Client: My target is a NIPSNAP domain-containing protein from Rothia, possibly just one domain of it. The site mixes oily and aromatic side chains with charged ones. How can a 90-residue minibinder cover the first kind while keeping the second paired or solvated?

Target: MSSDASDRESEQNSQFGAEKETAPVVEMVRFRVIAGQEAAAREWVAYLRDHPTQFRETMIPERMQVETILSDEQEDRLHLTWFSVQLPGGAPVQDSEHELDRIHLDYWHRCIDPDWGPQRLTPEIFMTSEPVQRAFEQ

Starting binder: QTEKEEEYRELRKLMYKLMELILKMMDGEGDDVTKEELKKYIEEFYKKFNEVFKDEDEENYEFYEQFRFYFRMLDRIIDRVEKKFKKEEQ

Co-folded model of the target and the binder:
């Protein structure tokens, strides 16, 4: 008898402090690229840059408000940092066949070093101007 | 601490194997053997996940928070894959 993945996710979230998720969730997570896969990582970023409509379509149901990717090099190793601001209470995903999900999984598998980090930075302050704050409060 | 680090590493290895199998299925390279293997590893992943995180101690919370992005993304993709399996059985 197979289990419903949605049930497993709900159980896990309630077990590990999903309390007080009324404010925007700010994340900054730094990943290391596998040595030799720097060109693939640049292809990934270029794909996202070249398909902004497809990228934005995934953000809407997730309630992702800001998403940016930064890069840096340290000790001759490329790193990608994902910065995101996401509102709680995202709408259910309606379509399960987004080509972008496949693209992300493929590049992640090829590029992201599974034996390093990731490094998560703790957001100490997240501040917006009043007009932006009102947009988050819709 | 060292025992927890090994458990976390093994969970990460299961995640990586799942990604590999999912990509095979999505790329049209998967067959019935790949499909059965994927079903097996999905079960093993959640079993191991629940075993590792059975207690809500501070170290487990920190590890979960560090990898929350990965867990949520993978869980969503697995849900989509399992729904496709159910459709194919009809």
């Amino acid at each position: 008898m197979s289990s419903d993945a949605s049930d497993r996710e709900s159980e896990q979230n309630s077990q590990f402090g999903a309390e007080k998720e009324t404010a925007p969730v700010v994340e900054m997570v730094r990943f290391r690229v596998i040595a030799g896969q720097e060109a693939a990582a640049r292809e990934w970023v270029a794909y996202l840059r070249d398909h902004p409509t497809q990228f934005r379509e995934t953000m809407i149901p997730e309630r992702m408000q800001v998403e940016t990717i930064l890069s840096d090099e340290q000790e001759d190793r490329l790193h990608l940092t994902w910065f995101s601001v996401q509102l709680p209470g995202g709408a259910p995903v309606q379509d399960s066949e987004h080509e972008l999900d496949r693209i992300h999984l493929d590049y992640w598998h090829r590029c992201i070093d599974p034996d390093w980090g990731p490094q998560r930075l703790t957001p100490e302050i997240f501040m917006t101007s009043e007009p932006v704050q009102r947009a988050f409060e819709q | 601490q060292t025992e927890k680090e090994e458990e976390y590493r093994e969970l990460r290895k299961l995640m990586y194997k799942l990604m590999e199998l999912i990509l095979k299925m999505m790329d049209g390279e998967g067959d019935d053997v790949t499909k059965e293997e994927l079903k097996k590893y999905i079960e093993e992943f959640y079993k191991k996940f629940n075993e590792v995180f059975k207690d809500e101690d501070e170290e487990n919370y920190e590890f979960y928070e560090q990898f929350r992005f990965y867990f949520r993304m993978l869980d969503r993709i697995i849900d989509r894959v399992e729904k496709k399996f159910k459709k194919e059985e009809q």

Consultant: Each substitution in the binder tests that balance. All structures and binding effects here are computed predictions, not measurements.

Client: What about tyrosine in place of Arg68 and asparagine in place of Glu82?

Consultant: The predicted effect is neutral, so the starting design remains the current lead. The pose shifts, but position 68 in helix 3 only grazes the target with either side chain, and position 82 has no lasting contact.

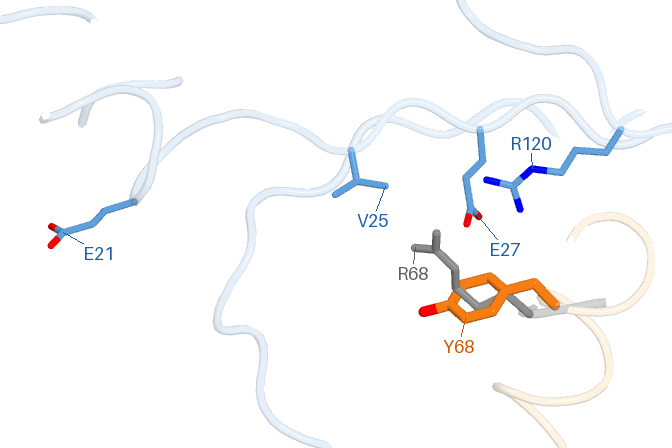
Tyrosine in place of Arg68 near the target's Glu27 and Arg120, with the old side chain gray, the new one orange and target residues blue. Here and below, any dashes link polar atoms that lie close in one sampled model; only those that persist from model to model count as bonds in the text.

Client: Asparagine in place of Asp55 and glutamate in place of Asp75?

Consultant: No real change is predicted, and the lead stays. Neither position, in a loop and helix 3 respectively, holds the target before or after. The pose moves and binder Glu65 meets the target's Arg120, to no evident benefit.

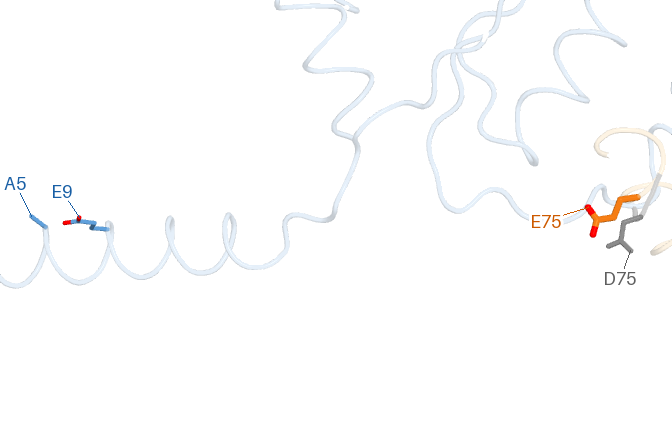
Glutamate in place of Asp75, with the target's Ala5 and Glu9.

Client: Alanine in place of Gln66 and isoleucine in place of Tyr70?

Consultant: The predicted effect is strongly positive, making this the current lead. In helix 3, Ala66 rests against the target's Pro118, where glutamine hydrogen-bonded to the backbone. Tyr70 touched the target's Phe31, Trp108 and Pro118; isoleucine keeps Trp108. Binder Arg80 also gains a hydrogen bond to the target's His98. Smaller nonpolar side chains may let the helix settle better, though neither substitution can be credited alone.

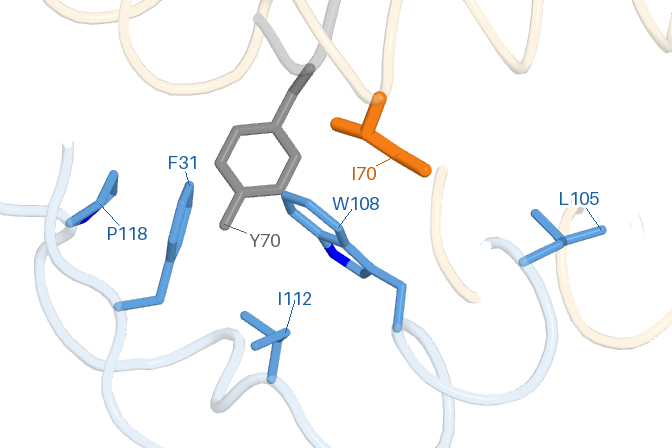
Isoleucine in place of Tyr70, with the target's Phe31, Trp108 and Pro118.

Client: Glutamine in place of Asp27 and tryptophan in place of Leu74?

Consultant: This candidate has a large negative predicted effect and no reliable pose. In the lead, Asp27 in helix 1 forms a salt bridge with the target's Arg102, while Leu74 in helix 3 just brushes the target's Leu105. Glutamine removes the charge, and tryptophan may disturb the binder's own packing.

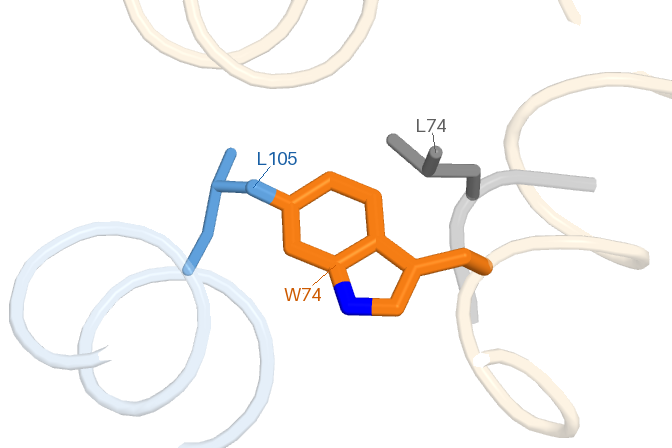
Tryptophan in place of Leu74, beside the target's Leu105.

Client: Asparagine in place of Ile22, phenylalanine in place of Leu23 and serine in place of Leu74?

Consultant: Again the predicted effect is sharply negative, with no dependable placement. Ile22 and Leu23 in helix 1 cover the target's Leu105, and Leu23 also reaches its Asp106 and His109. Adding polar groups and a bulky ring plausibly spoils that hydrophobic fit.

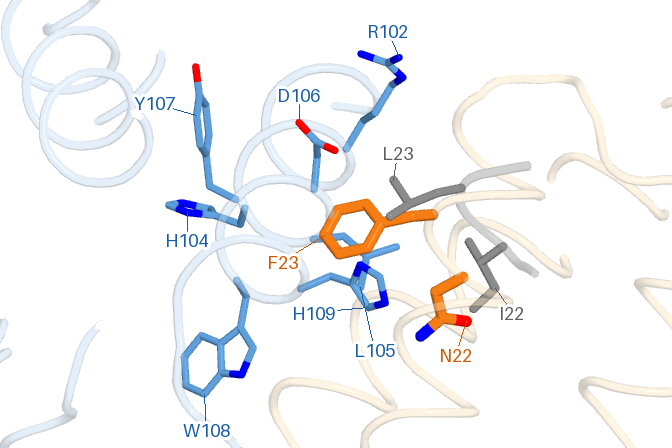
Phenylalanine in place of Leu23 and asparagine in place of Ile22, laid onto the earlier pose near the target's Leu105 and His109.

Client: Aspartate in place of Tyr16, isoleucine in place of Leu23 and methionine in place of Phe67?

Consultant: The predicted effect is heavily negative, and the binder's position becomes uncertain. Tyr16 in helix 1 lies against the target's His109 and Pro114, hydrogen-bonding to its Trp108 and Ile112 backbone. Phe67 in helix 3 covers the target's Trp108 and Pro118. Both rings go while position 23 changes shape, so the cause cannot be separated.

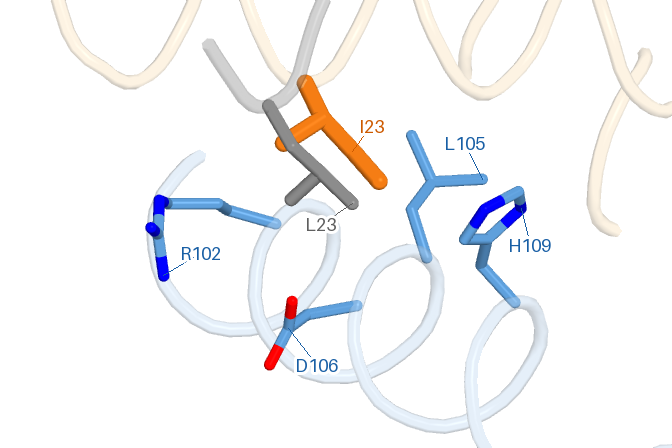
Isoleucine in place of Leu23, with the target's Leu105, Asp106 and His109.

Client: Tyrosine in place of Ile22 and histidine in place of Arg76?

Consultant: A large negative effect is predicted, without a trustworthy pose. Tyrosine may fit the target's Leu105 less well than isoleucine. Histidine, shorter and mostly uncharged, is a poor substitute in the salt bridge from helix 3's Arg76 to the target's Asp101.

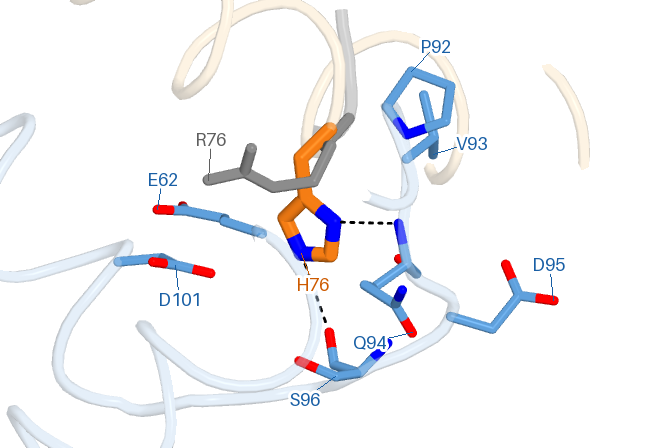
Histidine in place of Arg76, near the target's Glu62 and Asp101.

Client: Threonine in place of Phe69, glutamate in place of Arg76 and serine in place of Arg80?

Consultant: The predicted effect is strongly negative. Position 69, in helix 3, lets go of the target's His104 and Trp108. Both arginines lose their salt bridges to the target's Asp101: Glu76 lies against its Pro92, and Ser80 scarcely reaches its Ser96. Removing positive charge beside an acidic patch is a likely contributor.

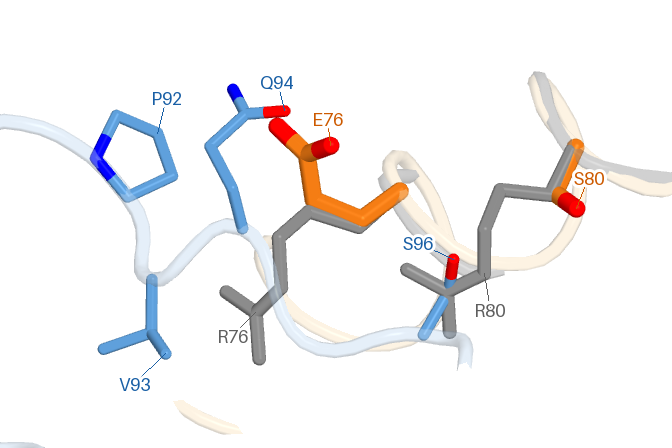
Glutamate in place of Arg76 and serine in place of Arg80, with the old binder laid onto the new pose near the target's Pro92 and Ser96.

Client: Valine in place of Leu23 and alanine in place of Asp27?

Consultant: Here too the predicted effect is very negative, and no pose is convincing. Valine has less reach toward the target's Leu105 and His109, and alanine cannot pair with its Arg102.

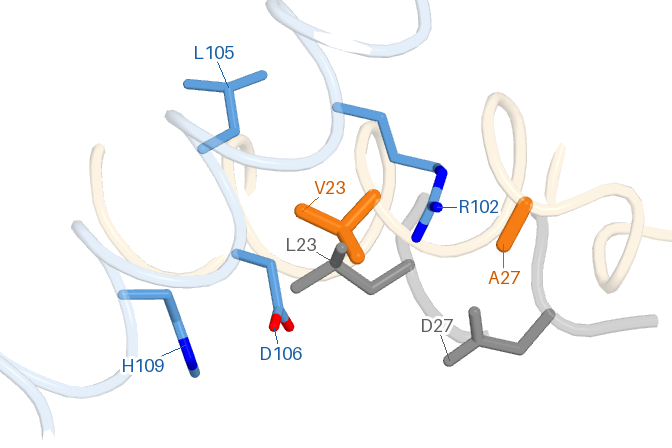
Valine in place of Leu23 and alanine in place of Asp27, with the target's Arg102, Leu105 and His109.

Client: Tryptophan in place of Ala66 and valine in place of Arg72?

Consultant: That gives a negative predicted effect. The pose shifts, and Trp66 merely skims the target's Phe31, losing alanine's contact with its Pro118. Position 72 has no stable partner either way, so bulk at 66 is the likelier problem.

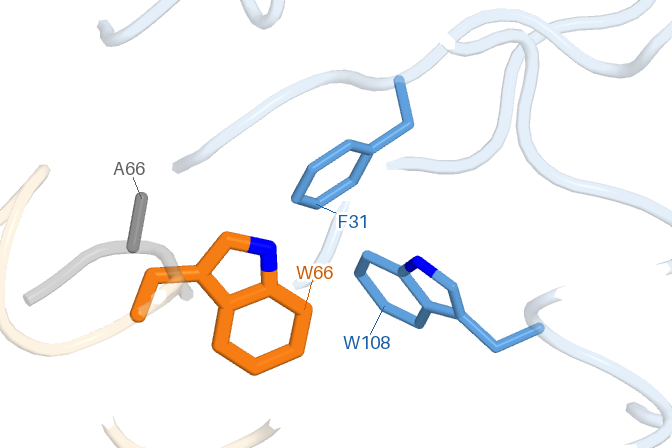
Tryptophan in place of Ala66, with the old binder laid onto the new pose near the target's Phe31 and Trp108.

Client: Phenylalanine in place of Leu23, aspartate in place of Glu65 and histidine in place of Arg68?

Consultant: The predicted effect is severely negative, leaving the placement unresolved. Glu65 in helix 3 lay against the target's Arg120, close to its like-charged Glu27, and Arg68 was peripheral. Each candidate changing Leu23 has fared badly, suggesting a snug fit there, though it never changes alone.

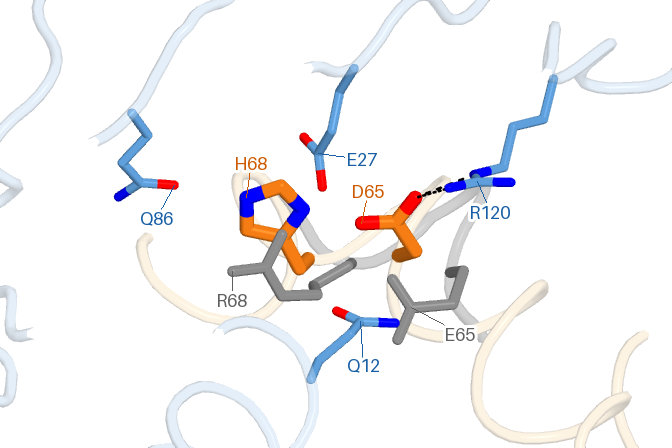
Aspartate in place of Glu65 and histidine in place of Arg68, near the target's Glu27 and Arg120.

Client: Glutamine in place of Glu20 and aspartate in place of Glu65?

Consultant: The predicted effect is negative. Position 20 in helix 1 still only grazes the target's His109. Asp65 gains a salt bridge to the target's Arg120 but stays near its Glu27. The contacts do not clearly explain the loss.

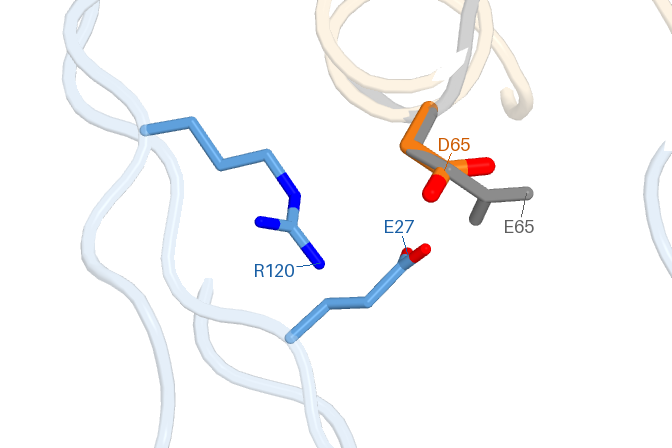
Aspartate in place of Glu65, with the old binder laid onto the new pose near the target's Glu27 and Arg120.

Client: Histidine in place of Phe69 and isoleucine in place of Met73?

Consultant: With a positive predicted effect, this becomes the current lead. His69 gives up phenylalanine's contacts, and Ile73, also in helix 3, keeps the target's Asp101 and His104 but loses its Leu105. Elsewhere, binder Phe67 reaches the target's Phe31, binder Glu62 meets its Arg120, and binder Arg12 hydrogen-bonds to its Gly117 backbone. The benefit may come from this reseating.

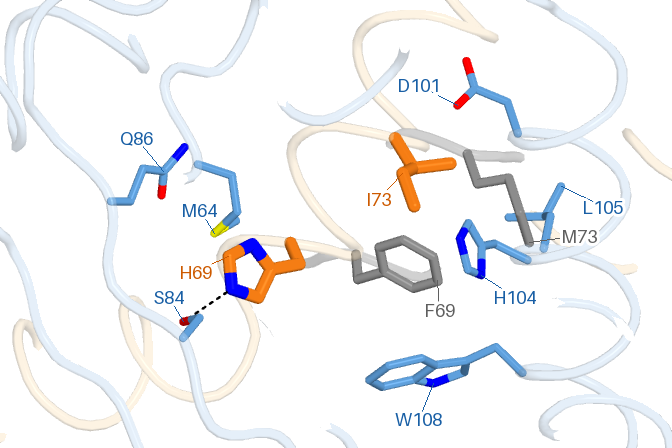
Isoleucine in place of Met73 and histidine in place of Phe69, with the target's Asp101, His104 and Trp108.

Client: Alanine in place of Met15 and leucine in place of Glu65?

Consultant: The predicted effect is neutral, so the lead stands. Met15 in helix 1 hardly touched the target's Trp108, and alanine loses that touch. Leu65 lies against the target's Glu27 without repulsion, but offers it no complementary charge.

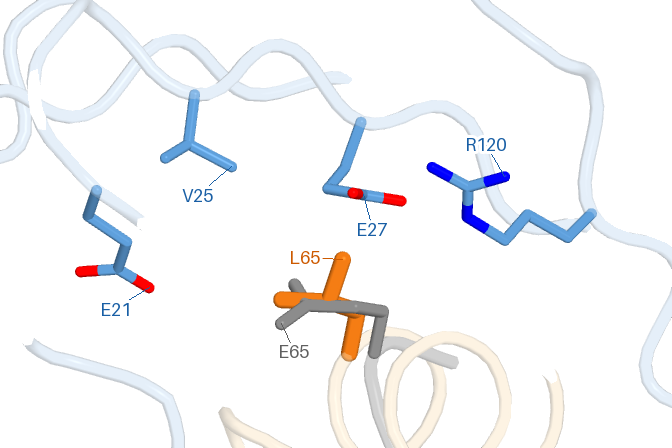
Leucine in place of Glu65, near the target's Glu27 and Arg120.

Client: Arginine in place of Tyr64 and lysine in place of Ile70?

Consultant: A large negative effect is predicted, with no credible pose. Tyr64 in helix 3 had no persistent target contact, but Ile70 sat against the target's Trp108. Burying lysine's charge there is probably costly.

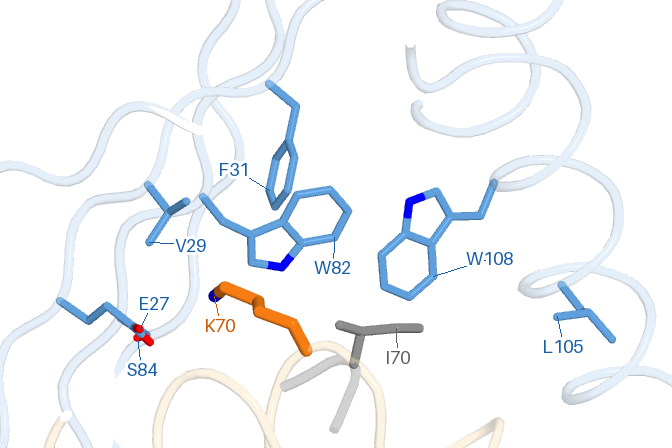
Lysine in place of Ile70, with the target's Val29, Phe31 and Trp108.

Client: Asparagine in place of Asp27 and glutamine in place of Glu82?

Consultant: Essentially no effect is predicted, and neither is kept. In this lead Asp27 only brushes the target's Arg102, so asparagine loses little, and position 82 remains unengaged. That charge at 27 seems dispensable here.

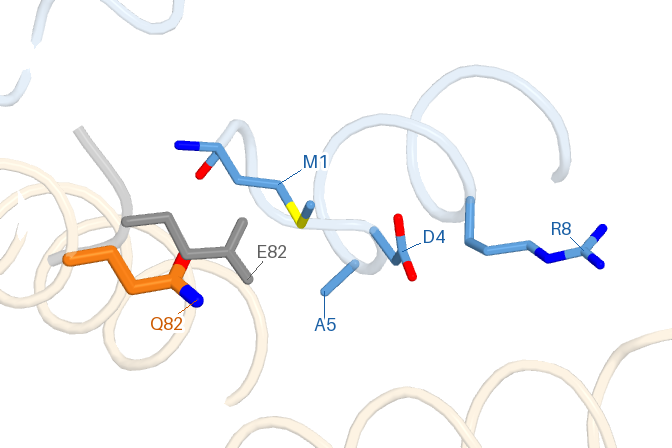
Glutamine in place of Glu82, with the target's Asp4 and Arg8.

Client: Asparagine in place of Arg12 and lysine in place of Arg72?

Consultant: The predicted effect is neutral, and the lead holds. Asn12 in helix 1 loses the hydrogen bond to the target's Gly117, Lys72 loses one to its Asn13, and binder Glu62 leaves its Arg120. Water may readily replace such contacts.

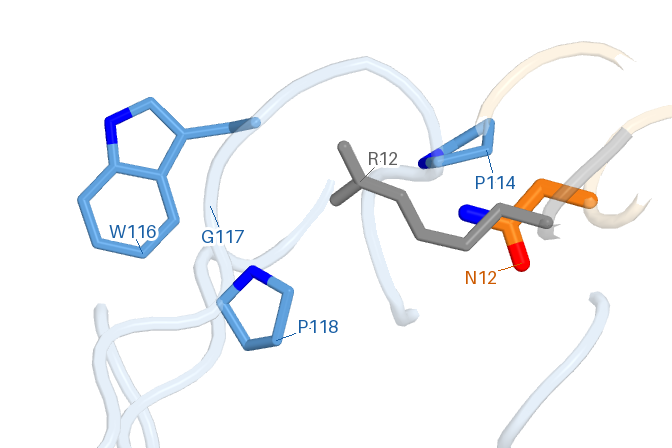
Asparagine in place of Arg12, near the target's Pro114 and Gly117.

Client: Leucine in place of Met26, arginine in place of Glu65 and glutamate in place of Asp75?

Consultant: The predicted effect is positive, and this becomes the current lead. Arg65 turns repulsion from the target's Glu27 into a salt bridge and hydrogen-bonds to its Gln86. Leu26 in helix 1 stays against the target's Arg102, adding a backbone hydrogen bond, while Glu75 leaves the target's like-charged Glu9 for its Val93. As the pose shifts, binder Arg12 gains backbone partners. The charge reversal is an appealing explanation, but is not isolated.

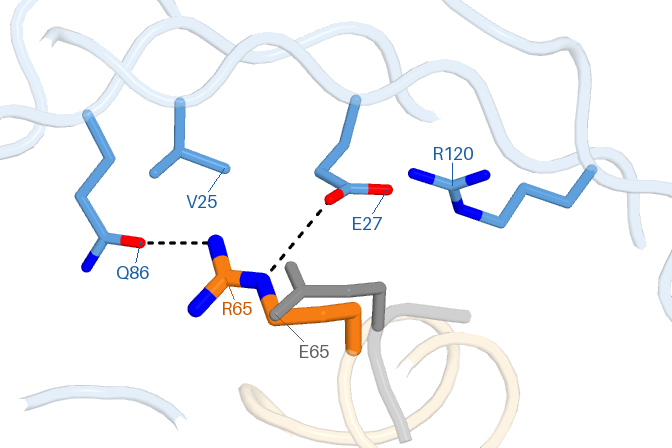
Arginine in place of Glu65, with the target's Glu27, Gln86 and Arg120.

Client: Which design is best overall?

Consultant: That one, carrying Leu26, Arg65, Ala66, His69, Ile70, Ile73 and Glu75. Its predicted advantage over the start is large, and its modelled interface is confident.

Final binder: QTEKEEEYRELRKLMYKLMELILKMLDGEGDDVTKEELKKYIEEFYKKFNEVFKDEDEENYEFYRAFRHIFRILERIIDRVEKKFKKEEQ

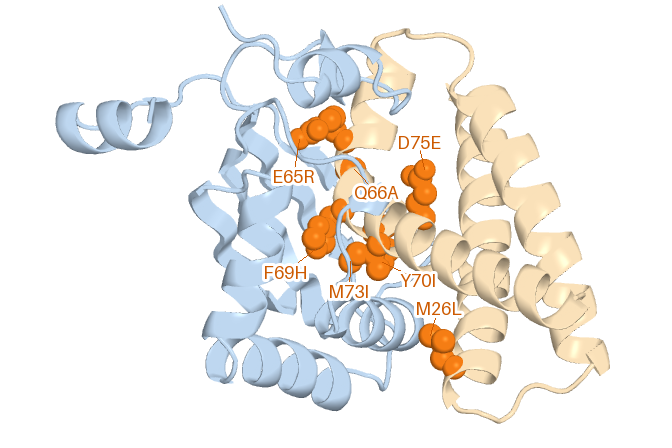
The final complex, with the target pale blue, the binder pale orange and substituted side chains as orange spheres.

Client: So what does this target want?

Consultant: The predictions favor a hydrophobic center over the target's Leu105, Trp108 and His109, supplied by binder Met19, Ile22, Leu23 and Ile70, with aromatic Tyr16 and Phe67 alongside. They favor a small side chain at binder position 66 and isoleucine at 73. Around that center, they favor binder arginines at 65, facing the target's Glu27, and at 76 and 80, by the acidic patch around its Asp101.

Since substitutions come in groups, individual preferences are inferences. The predictions argue against reshaping Ile22, Leu23 or Leu74, adding bulk at 66, burying charge at 70, or stripping positive charge from 76 and 80.